Substitutions in an antibody Fv modelled against a quinolinate phosphoribosyl transferase domain

The surface covered by the binder combined a stretch near the target's N-terminus, acidic loops, and a hydrophobic patch formed by strand residues. The target was a quinolinate phosphoribosyl transferase C-terminal domain-containing protein from Gammaproteobacteria, possibly a single domain of it. All structures and binding effects described here were predicted by computation, and none was measured.

Target sequence: MIIKTLLYNKINLEADNYAQFEQMYMAEPDIIQLDKWSLEDVKKALDLLQLKQKDILLSVAGGVNKDNVSDYAKLGIRLFITSAPYYAPPEDIKVVIEKI

Starting Fv sequences: VH: QVQLTESGPGLVAPSQSLSITCTVSGFSLTMYEIHWVRQPPGKGLEWLVVIEPDGDTDYNSALKSRLSISKDNSKSQVFLKMNSLQTDDTAMYYCARNLSLKYWGQGTTLTVSS VL: DIELTQSPATLSVTPGDSVSLSCRASQSVDINLHWYQQKSHESPRLLIKYAFQLLSGIPSRFSGSGSGTDFTLSINSVETEDFGMYFCQQTMEFPPTFGGGTKLEIK

HC and LC mark the binder's heavy and light chains, each numbered sequentially, and residues without a chain label belong to the target. In the starting model, LC Ile31, LC Tyr50 and LC Phe52 covered the hydrophobic patch of Ile31, Leu57, Leu79 and Val96. HC Arg97, LC Lys49 and HC Lys102 formed salt bridges with Glu28, Asp30 and Asp55, respectively. Each design was made from the best design so far and compared with it.

LC F52G, in CDR-L2, scored far below the starting design and was dropped. The phenylalanine had rested against Leu57, Arg78 and Val96, whereas with glycine the complex could not be placed reliably. Glycine leaves no side chain to cover this patch and also loosens the backbone, and either effect could have contributed.

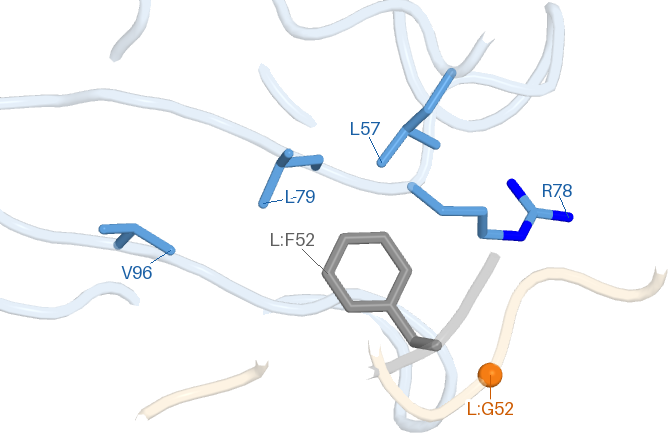
LC F52G near Leu57, Arg78, Leu79 and Val96, with the old side chain in gray, the new residue in orange and target residues in blue. Each close-up shows one of several predicted models, with close polar atoms joined by dashes; some don't hold up in repeat predictions, and the text doesn't count them.

With LC Q53Y, also in CDR-L2, the design scored far above the start and became the best design so far. The glutamine had touched Leu57 and hydrogen bonded to the Ile56 backbone. Tyrosine preserved that bond while laying its ring across Asp55, Ile56 and Leu57, so it probably buried more surface without sacrificing the polar contact. The binder also moved, bringing HC Leu99 against Ile11 and HC Lys102 into a salt bridge with Glu28.

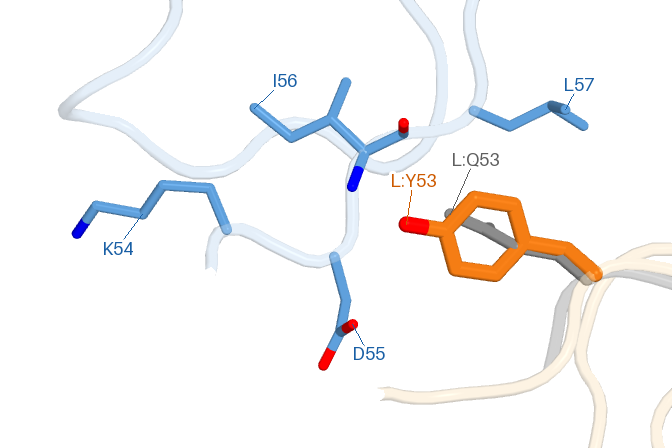
LC Q53Y with Lys54, Asp55, Ile56 and Leu57.

HC L99E in CDR-H3 and LC P96F in CDR-L3, made together, scored about level with the best design so far, and neither was kept. HC Leu99 had lain against Ile11, but the glutamate only grazed Lys10 and Asp30. LC Pro96 had touched Leu7, while the phenylalanine found no lasting partner in the altered pose. The lost contacts seemed dispensable, though the separate effects of the substitutions could not be resolved.

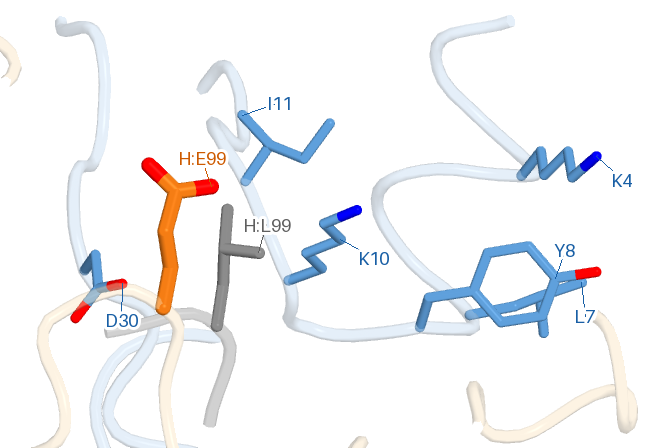
HC L99E with Lys4, Leu7, Tyr8, Lys10, Ile11 and Asp30.

LC T91V, in CDR-L3, made little difference to the score and was left behind. The threonine had brushed Leu7 and Tyr8, and after the binder shifted the valine brushed Ile3. Exchanging a hydroxyl for a methyl group probably mattered little at a position so lightly engaged.

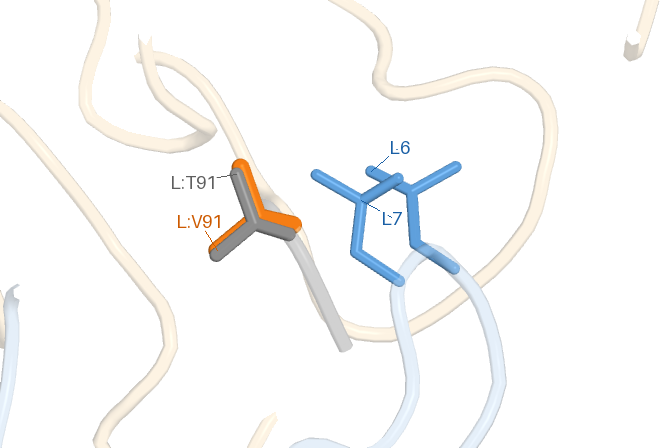
LC T91V beside Leu6 and Leu7.

The design with LC I31Y, in CDR-L1, scored on a par with the best design so far, so the isoleucine stayed. In that background it had contacted Leu79. Tyrosine reached Leu79, Val96 and Glu98 and hydrogen bonded to Glu98. The site had room for a ring, but the added contacts brought no predicted benefit, for reasons they did not reveal.

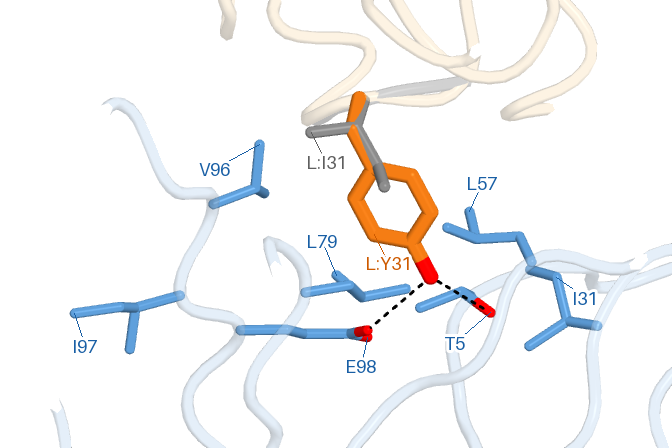
LC I31Y with Ile31, Leu57, Leu79, Val96 and Glu98 among the surrounding target residues.

LC F52M scored far below the best design so far and was discarded. Phenylalanine had covered Leu57 and Arg78 in this background, and methionine retained only Arg78. As the pose changed, LC Ile31 left Leu79, and LC Tyr53 lost both its packing and its backbone hydrogen bond at Ile56. Taken with the glycine result, this suggested that a flexible hydrophobic chain could not replace the flat ring, which may also have held its neighbours in place.

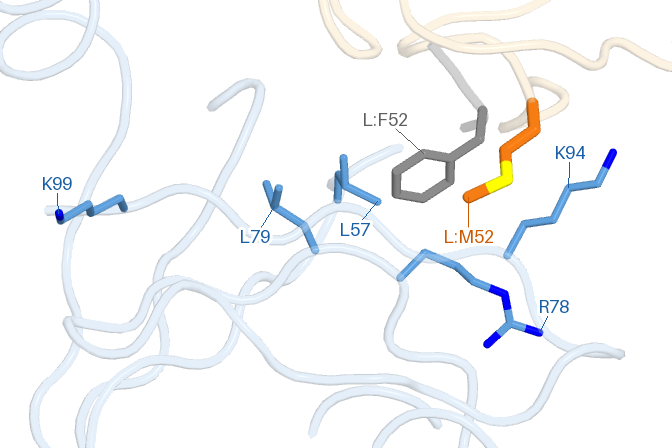
LC F52M near Leu57, Arg78 and Leu79.

For HC S100Y, in CDR-H3, the score fell far below that of the best design so far, and the serine was retained. It had hydrogen bonded to Asp30 through both its backbone and its hydroxyl. The tyrosine design yielded no dependable model of the complex. A likely reading was that the bulky ring could not fit where the small serine had approached the carboxylate so closely.

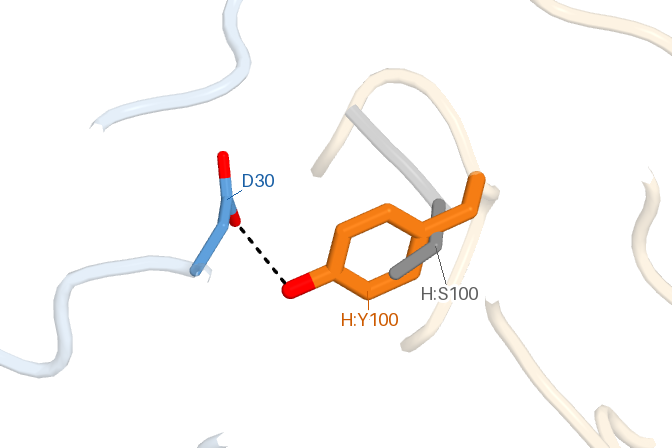
HC S100Y beside Asp30.

HC D54N, in CDR-H2, scored much the same as the best design so far and was not adopted. Neither aspartate nor asparagine made persistent contact with the target, which probably explained why removing the charge did so little. The binder moved and HC Leu99 lost Ile11, without evident cost.

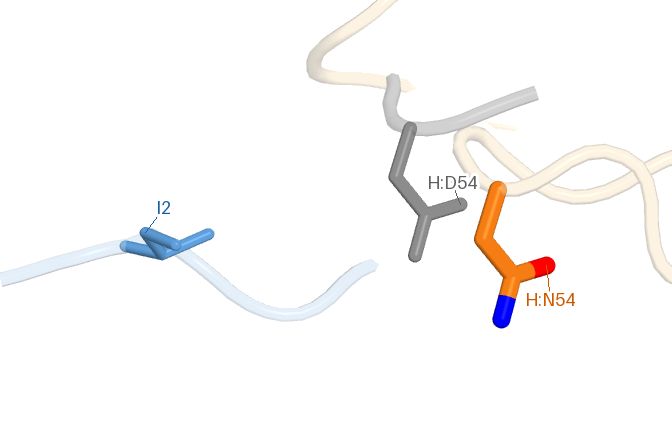
HC D54N with Ile2.

HC L99V also left the score roughly unchanged and was not carried forward. The shorter, branched valine touched Leu7 where leucine had touched Ile11, apparently trading one modest hydrophobic contact for an equivalent one.

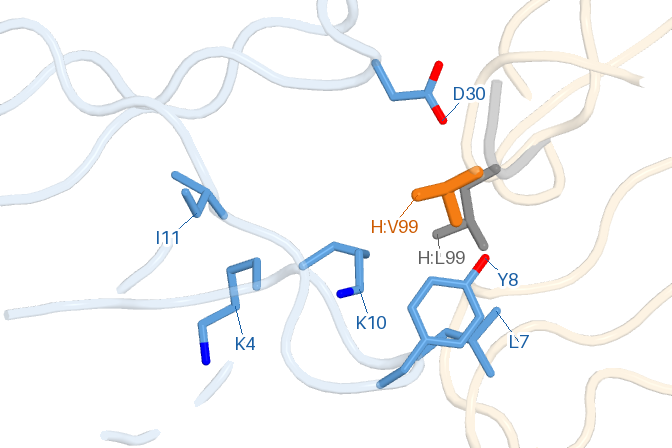
HC L99V with Lys4, Leu7, Tyr8, Lys10, Ile11 and Asp30.

HC L99P scored above the best design so far and took its place, joining LC Q53Y. Proline gave up Ile11 and settled against Thr5 and Asp30. In the new pose, HC Met31 made a backbone-to-backbone hydrogen bond with Ile3, HC Tyr32 touched Ile3, and HC Glu33 touched Thr5. Since valine, and glutamate in its paired design, had brought no gain, the benefit may have come from proline restraining the CDR-H3 backbone next to HC Ser100.

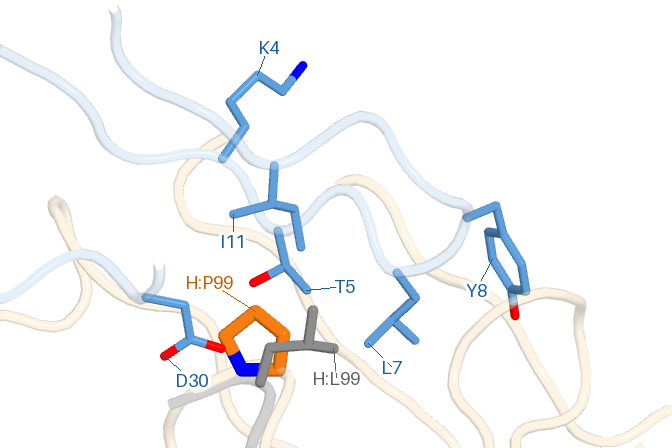
HC L99P with Lys4, Thr5, Leu7, Tyr8, Ile11 and Asp30.

LC N32Y, in CDR-L1, scored about even with the proline design and was set aside. The asparagine had only just reached Asn9, whereas tyrosine packed against it, and LC Pro96 picked up Tyr8. However, the accompanying movement removed the HC Met31 bond to Ile3, the HC Glu33 contact with Thr5, and an HC Pro53 contact with Ile2. Light-chain gains may have been offset by heavy-chain losses.

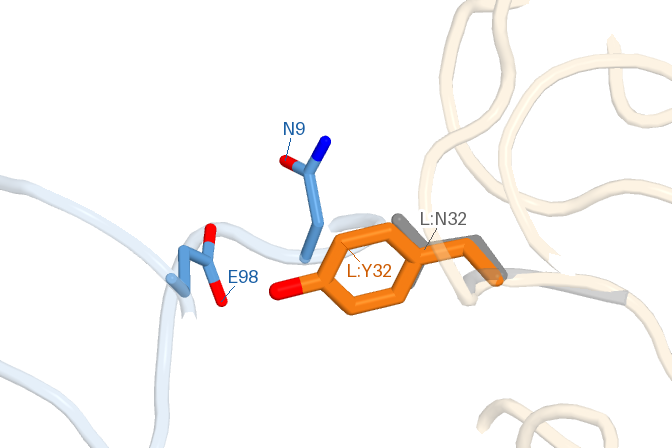
LC N32Y with Asn9 and Glu98.

With LC S56T, in CDR-L2, the score stayed near that of the best design so far, which remained in place. Serine had bonded to Asp55 through its backbone and its hydroxyl. Threonine reproduced both bonds and added a contact with Gln53, apparently too small a change to matter.

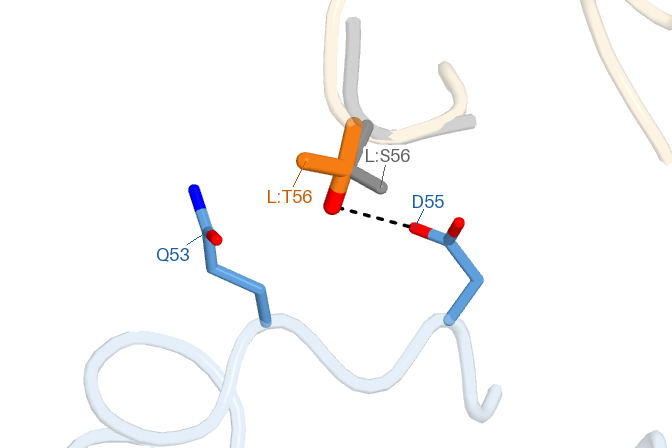
LC S56T beside Gln53 and Asp55.

LC S56L scored neither clearly above nor below the best design so far and was not kept. Leucine lacked the hydroxyl but held the backbone bond to Asp55 and spread over Gln53, Lys54 and Asp55. LC Tyr53 gained a hydrogen bond to Asp55, while a change in pose cost the heavy chain its contacts with Ile2 and Thr5 and its backbone bond to Ile3. The serine hydroxyl thus appeared replaceable.

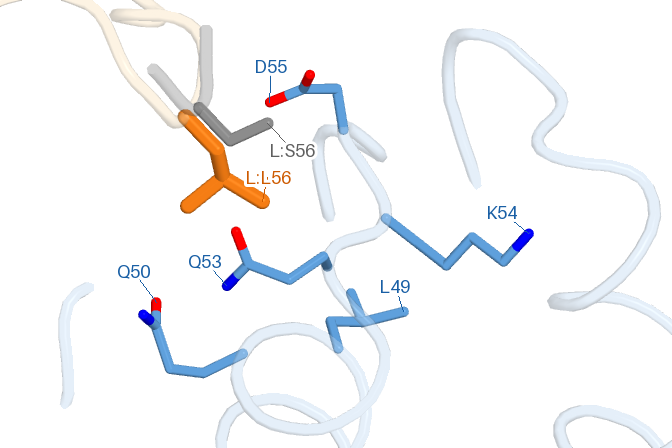
LC S56L with Leu49, Gln50, Gln53, Lys54 and Asp55.

Together, HC Y32H in CDR-H1 and LC S56Y scored above the best design so far, and both were carried forward. The histidine maintained the former tyrosine's packing and backbone hydrogen bond at Ala27 but no longer reached Ile3. LC Tyr56 kept the backbone bond to Asp55, gave up the serine's side-chain bond, and stretched over Gln53, Lys54 and Asp55 to the helix residue Gln50. LC Tyr53 again bonded to Asp55, as it had in the leucine design without a net gain. The ring's longer reach was a plausible contributor, but neither substitution was tested alone, so neither could be credited.

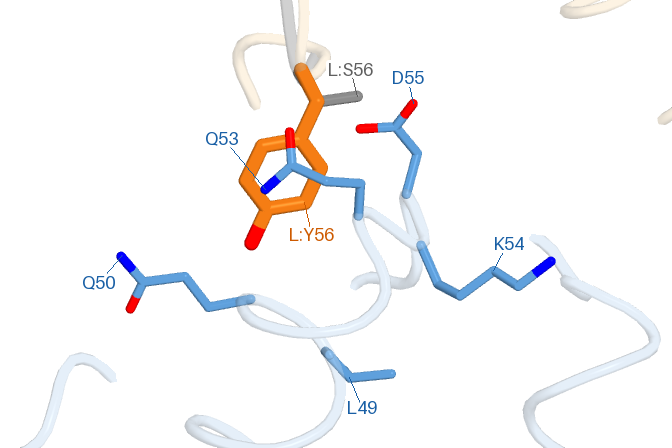
LC S56Y with Leu49, Gln50, Gln53, Lys54 and Asp55.

HC E52Y, in CDR-H2, scored about level with the best design so far and was not adopted. The glutamate, paired with Lys10 in the starting model, had no stable partner in this background. Tyrosine lay against Tyr8 and Lys10, HC Glu33 and HC Pro99 reached Ile11, and LC Asn32 bonded to the Thr5 backbone. The contacts did not explain why the score failed to rise.

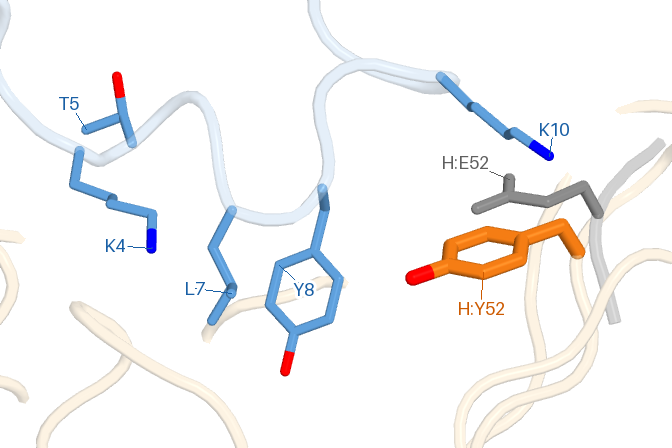
HC E52Y with Lys4, Thr5, Leu7, Tyr8 and Lys10.

The best design overall carried HC Y32H, HC L99P, LC Q53Y and LC S56Y. It scored far above the start, and its interface was predicted with confidence.

Final Fv sequences: VH: QVQLTESGPGLVAPSQSLSITCTVSGFSLTMHEIHWVRQPPGKGLEWLVVIEPDGDTDYNSALKSRLSISKDNSKSQVFLKMNSLQTDDTAMYYCARNPSLKYWGQGTTLTVSS VL: DIELTQSPATLSVTPGDSVSLSCRASQSVDINLHWYQQKSHESPRLLIKYAFYLLYGIPSRFSGSGSGTDFTLSINSVETEDFGMYFCQQTMEFPPTFGGGTKLEIK

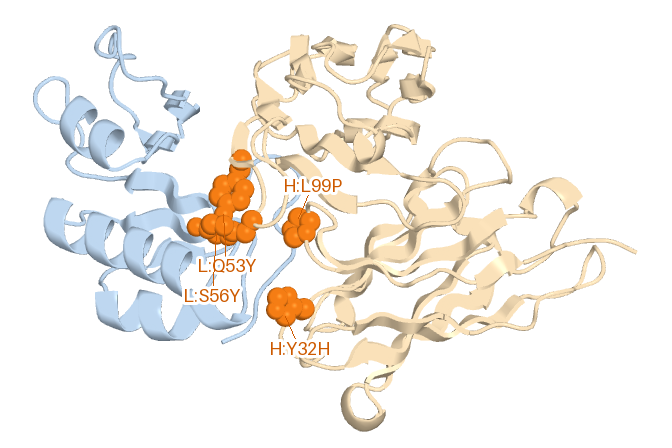
The whole final complex, with the target in pale blue, the binder in pale orange and side chains that differ from the start as orange spheres.

The predictions favored an interface built on CDR-L2 and CDR-H3. Along the target surface from Asp55 to Leu57 and on to Arg78 and Val96, they favored aromatic rings: phenylalanine at LC 52 and, at LC 53, a tyrosine that both packed and hydrogen bonded. At Asp30 they favored a small hydrogen-bonding serine at HC 100, preceded by proline. LC Lys49 and HC Lys102 supplied positive charge to Glu28, Asp30 and Asp55, and LC Tyr50 bonded to Asp30, although these positions were never varied. LC 56 held its backbone bond to Asp55 with every side chain tried, and tyrosine there was favored in combination with histidine at HC 32. The changes to avoid were replacing the LC 52 ring with a small or flexible residue and putting a bulky ring at HC 100. Extra aromatic contacts at the margins, near Tyr8 to Lys10 or Glu98, offered no predicted advantage.